# Minibinder variants against an Xre/MbcA/ParS-like antitoxin domain

A tryptophan, the only one in the binding site, lay among helix and loop residues of the target, an antitoxin Xre/MbcA/ParS-like toxin-binding domain-containing protein from Gammaproteobacteria. The binder was a helical minibinder of 77 residues.

Target sequence: MGMLHEKLGLPKGHYYLHVAVLAGLPASLVSDLASELERSPAQIAEWITVSPGSAVMSIQAGEVFCRLIETLDALLELHEGDLGGTLRWLTTPNVVLSNEAPVELLVTEFGTRAVRQAIRAIEYGLPV

Starting binder: RKYERAIEFVREAAEEAKRGELNAESVVRLIRRFKEIVNSEDFSEEEKRSLLRQVRLKVGMNPEDLLRLVERLRRLQ

Predicted starting complex, target first:
């Protein structure tokens, strides 16, 4: 369980997170995350493709949001808490991901797996 | 003194990135060569892990982060 996951009050465990996403995560979590990252809520909403004005996230937006949180927590750990470095890695096109910004891959489960693989390669000293 | 080869390597990688010469294959090659440089010098195991992690994080990105790493390593020298 990661720092942002805990700070945002997300339920522990995949089953309970699944239930929370089905119920519709509160849209206020976007503002809470924005505060933690020192970014605008509009920036976060763009990353997860959430519609403005809705009180809850769609299931799809909630899934992207949770993938974003898990990815951010892994990157923060790898960057030893350096938020600037974490956010630059997340948003900068990377040649090992076909020159796409990692945050843009989080919209699909397979894109998220590719990002996770890149992070694990760095963490364990493996070729990417 | 022990940082000198590491600094020059990272600076050269930044120049390759500026020229648009990096791709997935060349990044793998650069990481391997950097590992050889780090292993050939008198770094502690913690220093080796930190240097390799920093290069792995940055080498696939634009050159600005590699240049930030160069400046950090110069301060450690």
């Amino acid at each position: 369980m990661g720092m942002l996951h805990e700070k945002l009050g997300l339920p522990k465990g995949h089953y309970y997170l699944h239930v929370a996403v089905l119920a519709g995560l509160p849209a206020s979590l976007v503002s809470d995350l924005a505060s933690e990252l020192e970014r605008s809520p509009a920036q976060i909403a763009e990353w997860i493709t959430v519609s403005p004005g809705s009180a809850v996230m769609s299931i799809q937006a909630g899934e992207v949001f949770c993938r974003l949180i898990e990815t951010l927590d892994a990157l923060l750990e790898l960057h030893e808490g350096d938020l600037g470095g974490t956010l630059r890695w997340l948003t900068t096109p990377n040649v090992v991901l076909s020159n796409e910004a990692p945050v843009e891959l989080l919209v699909t489960e397979f894109g998220t797996r590719a990002v996770r693989q890149a992070i694990r390669a760095i963490e364990y000293g493996l070729p990417v | 003194r022990k940082y000198e080869r590491a600094i020059e390597f990272v600076r050269e990688a930044a120049e390759e990135a500026k020229r648009g010469e990096l791709n997935a294959e060349s990044v793998v090659r650069l990481i391997r060569r950097f590992k050889e440089i780090v292993n050939s010098e008198d770094f502690s195991e913690e220093e080796k892990r930190s240097l390799l992690r920093q290069v792995r994080l940055k080498v696939g990105m634009n050159p600005e982060d590699l240049l930030r790493l160069v400046e950090r390593l110069r301060r450690l020298q």

All structures and outcomes here were predicted by a model, and none was checked by experiment. Each mutant was made from the baseline, meaning the best design up to that point, and was compared with it.

1. Leu57Ala shortened a leucine in binder helix 3 that rested against target Leu78, His79 and Ile122 and hydrogen-bonded through its backbone to the tryptophan, Trp89. Should this mutation be made, the prediction ran, recognition of the target would deteriorate sharply. No reliable binding pose emerged, probably because a methyl group could not fill the space between those target side chains. Leu57 stayed.

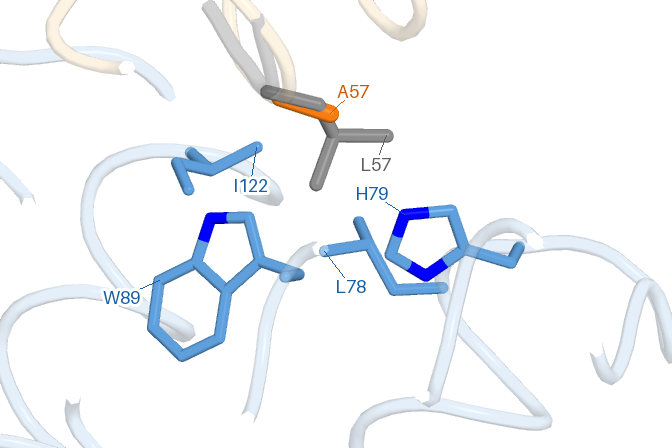
Leu57Ala beside target Leu78, His79, Trp89 and Ile122, with the old side chain gray, the new one orange and target residues blue. Only one of the repeated predictions is pictured each time, with dashes for its possible hydrogen bonds; the text follows the consensus of the predictions, so the two can differ.

2. Leu22Phe/Asn23Met/Ala24Asn changed two binder loop residues and one in helix 2, all of which only grazed target Val95. The combination seemed to hurt predicted binding and was dropped. The model could not place the mutant with confidence, and the loss could not be assigned to any single mutation.

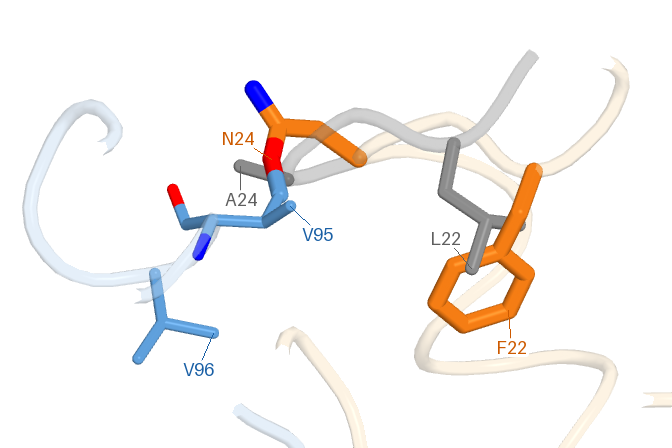
Ala24Asn and Leu22Phe with target Val95 and Val96.

3. Ala24Leu enlarged just the helix 2 alanine that brushed target Val95. With it applied, predicted binding was enhanced, and the mutant became the baseline. Leu24 lay against target Val96, which suggested that a longer side chain could cover a nonpolar part of the loop beyond the reach of alanine.

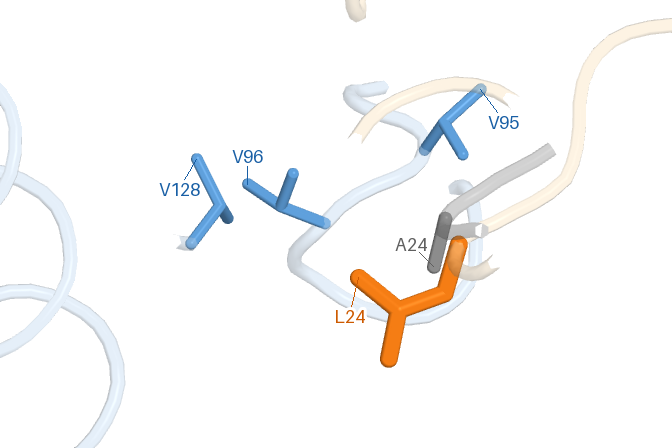
Ala24Leu with target Val95, Val96 and Val128.

4. Arg53Glu reversed the charge of a helix 3 residue that formed a salt bridge with target Glu80 and a hydrogen bond to the backbone of target Leu78. Once glutamate was swapped in, the binder ended up far weaker in the model, with no dependable pose. Glutamate could not donate that hydrogen bond and probably repelled Glu80. The baseline was unchanged.

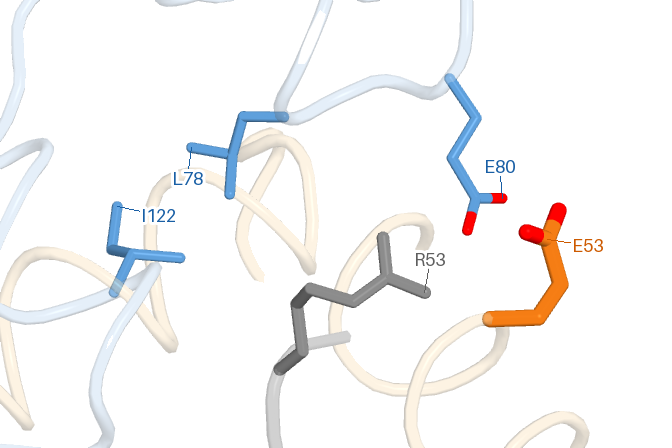
Arg53Glu laid onto the earlier design's pose, with target Leu78, Glu80 and Ile122.

5. Arg53Asn put a neutral amide in place of the same arginine, the partner of target Leu78 and Glu80. Were it made, recognition was expected to deteriorate severely, so arginine was retained. Again the model settled on no convincing complex. Avoiding a negative charge was apparently insufficient, and the position seemed to need arginine's length, its positive charge or both.

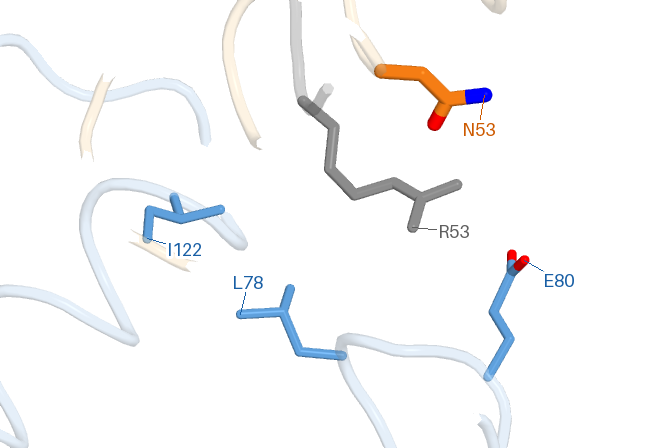
Arg53Asn overlaid on the earlier design's pose, near target Leu78, Glu80 and Ile122.

6. Met61Trp replaced a helix 3 methionine that nestled against target Trp89 and Thr92. The change appeared to hurt modelled binding and was not kept. The binder shifted: Trp61 met target Val95, while binder Leu24 reached target Ala118 and binder Val28 reached target Ala121 and Gly125. The rigid indole probably did not fit where the flexible methionine had lain, and the new contacts did not appear to compensate.

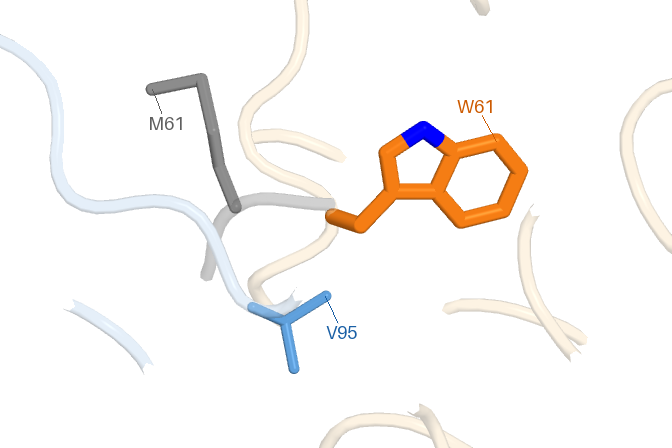
Met61Trp with target Val95, the old binder laid onto the new pose.

7. Leu24Pro exchanged the binder leucine that leaned on target Val96. With proline in place, computed binding was reduced, and Leu24 stayed. Pro24 touched target Val95 instead. Its compact ring probably fell short of Val96, and its constrained backbone may also have altered the beginning of helix 2.

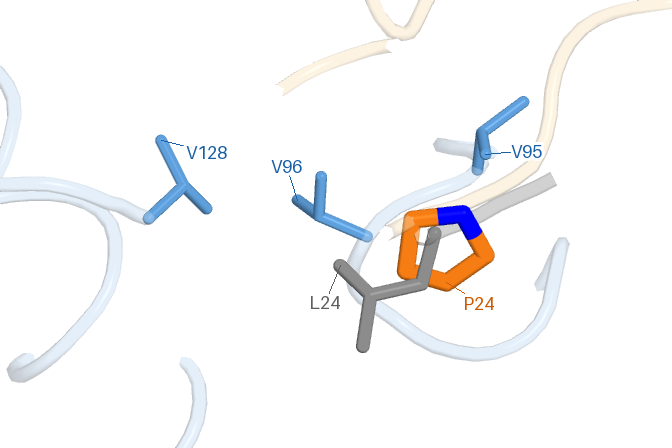
Leu24Pro beside target Val95, Val96 and Val128.

8. Asp65Glu added a methylene to the helix 4 residue that formed a salt bridge with target Arg88. After this swap, the design ended up a far stronger predicted binder and became the baseline. Glu65 kept the salt bridge and also lay against the arginine. Since the charge was the same, the gain probably came from extra reach and flexibility, which let the two side chains pair more snugly.

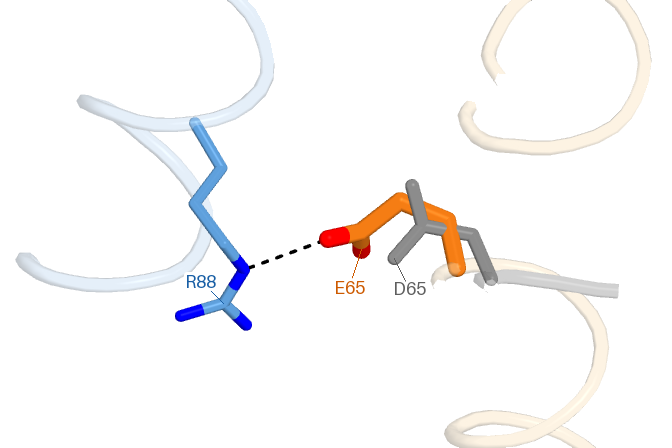
Asp65Glu with target Arg88.

9. Leu24Arg placed a long, charged side chain where leucine contacted target Val96. Should it be made, the model indicated, recognition would continue about unaltered. Arg24 hydrogen-bonded to the backbones of target Val96 and Val128, so polar contacts apparently stood in for the nonpolar one. Reaching this part of the target may have mattered more than the kind of contact. The baseline kept leucine.

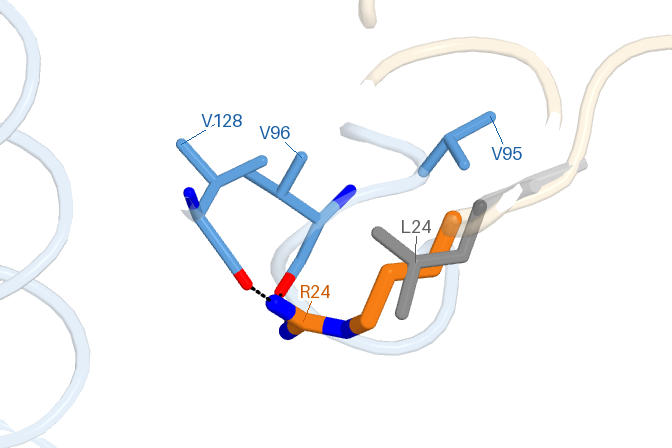
Leu24Arg near target Val95, Val96 and Val128.

10. Gly60Leu added a side chain to a helix 3 glycine whose backbone hydrogen-bonded to that of target Val95. The change seemed to hurt badly in the prediction and was discarded. No trustworthy pose was found. A bond between backbones required the chains to come close, and the branched leucine probably held them apart.

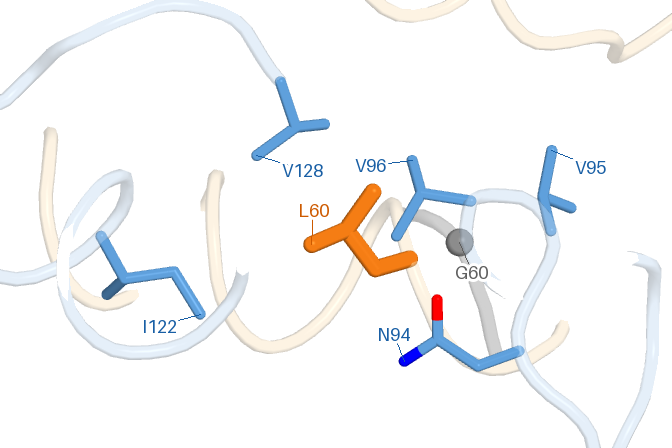
Gly60Leu with target Asn94, Val95, Val96, Ile122 and Val128.

11. Met61Phe introduced an aromatic ring at the methionine, which in this baseline touched target Arg88, Trp89 and Thr92. With the mutation applied, predicted binding was greatly reduced, and methionine remained. Phe61 kept all those partners and added target Asn94, so the contacts alone did not explain the result. A rigid ring may have fitted with more strain than a flexible chain.

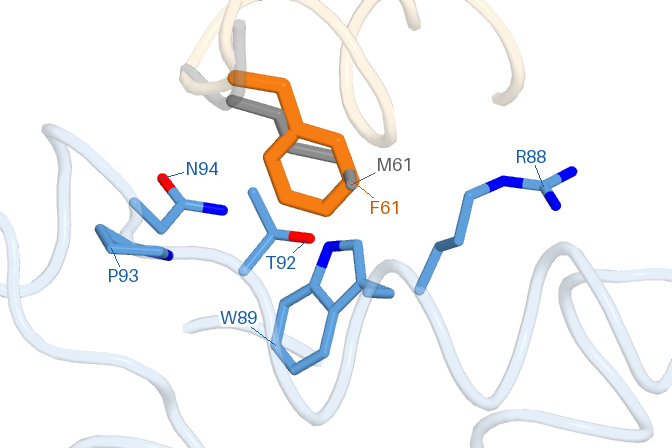
Met61Phe among target Arg88, Trp89, Thr92, Pro93 and Asn94.

12. Asn23Gln/Arg56Gln/Met61Leu altered a loop asparagine that skimmed target Val95, a helix 3 arginine lying across target Ile122 and Gly125, and the methionine against target Arg88, Trp89 and Thr92. With these swapped in, the binder ended up far weaker by prediction and was set aside. Its placement on the target was uncertain. Shortening residue 56 or branching residue 61 could have spoiled the fit, but the effects were not separated.

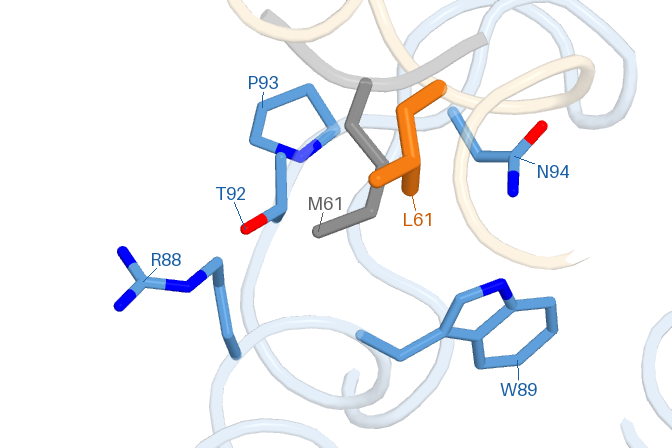
Met61Leu with target Arg88, Trp89, Thr92, Pro93 and Asn94.

13. Ile31Tyr changed a helix 2 residue that had no persistent contact with the target. If it were made, recognition was predicted to deteriorate greatly, so Ile31 stayed. Tyr31 found no stable partner on the target either. Elsewhere, binder Arg56 gained a hydrogen bond to the backbone of target Ile122, and binder Met61 lost touch with target Arg88. These small changes hardly explained the drop, although the larger ring may have disturbed the binder's own helix packing.

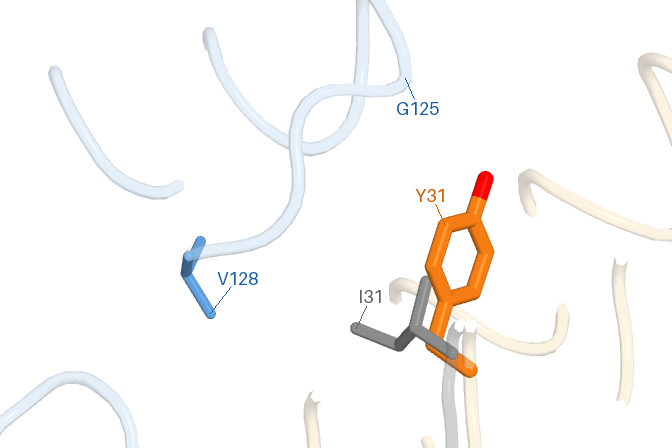
Ile31Tyr with target Gly125 and Val128.

14. Arg53Trp replaced the arginine that paired with target Glu80 and both touched and hydrogen-bonded to target Leu78. The change seemed to do great harm to computed binding and was not carried forward. In a shifted pose, Trp53 contacted target Leu78, His79, Asp82 and Gly85, with a hydrogen bond to Asp82. Binder Val27 moved from target Val95 to Val96, and binder Val28 and Ile31 reached target Gly125 and Ile122, respectively. Binder Arg56 lost target Gly125, and binder Leu57 lost target His79. The new arrangement apparently could not replace the salt bridge and the original seating of helix 3.

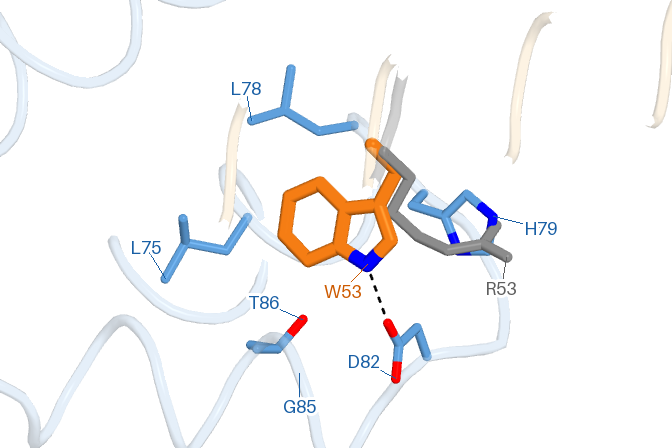
Arg53Trp with target Leu78, His79, Asp82 and Gly85, the old binder laid onto the new pose.

15. Arg1Ser/Glu21Pro/Val28Asn changed two binder loop residues without lasting target contacts and a helix 2 valine that scarcely met target Val128. With all three applied, modelled binding was enhanced, and the mutant became the baseline. Asn28 rested on Val128 and hydrogen-bonded to its backbone, while binder Leu24 gained contact with target Val95. An amide suited the backbone at the end of the target sequence and offered a plausible explanation, but no mutant isolated its contribution.

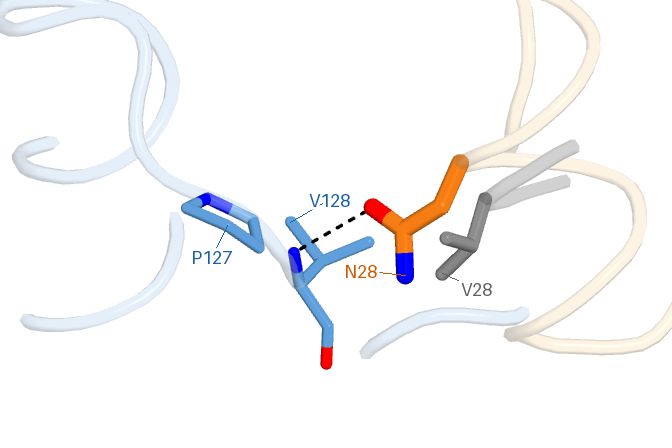
Val28Asn beside target Pro127 and Val128.

16. Ala14Gly/Arg56Met/Gly60Asn changed a helix 1 alanine with no regular target contact, the arginine against target Ile122 and Gly125, and the glycine bonded to the backbone of target Val95. After these swaps, the design ended up a far weaker predicted binder and was not adopted. Met56 kept the arginine's partners, and Asn60 kept the backbone bond while also pressing on Val95. Binder Lys35 and Arg53 gained hydrogen bonds to the backbones of target Gly125 and Glu123, respectively, and Arg53 touched target Ile122. However, Arg53 lost its salt bridge to target Glu80, and binder Val27 left Val95. Those losses, or a helix loosened by glycine, may have been responsible, but no single mutation could be blamed.

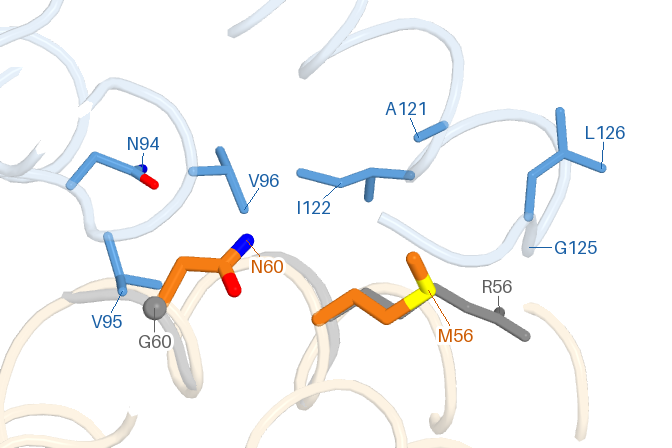
Arg56Met and Gly60Asn with target residues including Val95, Ile122 and Gly125.

The best design overall was mutant 15, which carried Arg1Ser/Glu21Pro/Ala24Leu/Val28Asn/Asp65Glu relative to the start. It ranked far above the starting binder, and its interface was predicted with confidence.

Final binder: SKYERAIEFVREAAEEAKRGPLNLESVNRLIRRFKEIVNSEDFSEEEKRSLLRQVRLKVGMNPEELLRLVERLRRLQ

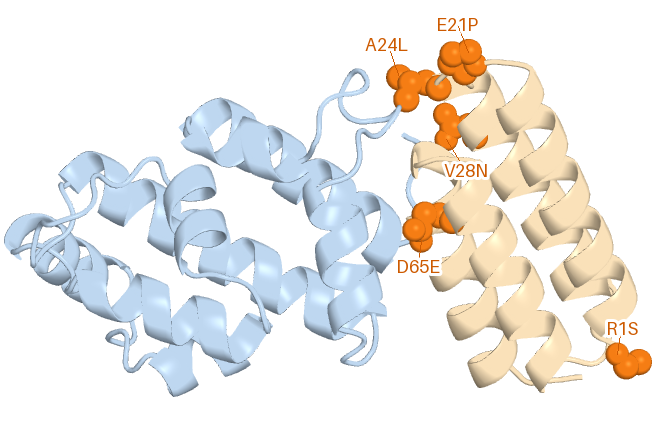
The whole final complex, with the target pale blue, the binder pale orange and side chains that differ from the start as orange spheres.

The predictions favored an interface built around binder helix 3. Position 57 called for a leucine-sized nonpolar side chain against target Leu78, His79 and Ile122, and position 53 for an arginine able to reach both target Glu80 and the Leu78 backbone. Glycine at 60 allowed a close approach to target Val95, and flexible methionine at 61 suited target Arg88, Trp89 and Thr92. Binder Arg56 covered target Ile122 and Gly125, though it was never mutated alone.

Around that helix, the predictions favored glutamate over aspartate at 65, opposite target Arg88, and a side chain at 24 long enough to reach target Val96, whether leucine or arginine. Binder Val27 supplied a nonpolar contact with target Val95. Asparagine at 28, bonded to target Val128, was favored as part of a combination.

The changes predicted to be worth avoiding were trimming Leu57 to alanine, giving up arginine at 53, adding bulk at 60, and placing aromatic rings at 61, proline at 24 or tyrosine at 31. New contacts did not improve predicted binding when they came with a shifted pose or the loss of the salt bridge to target Glu80.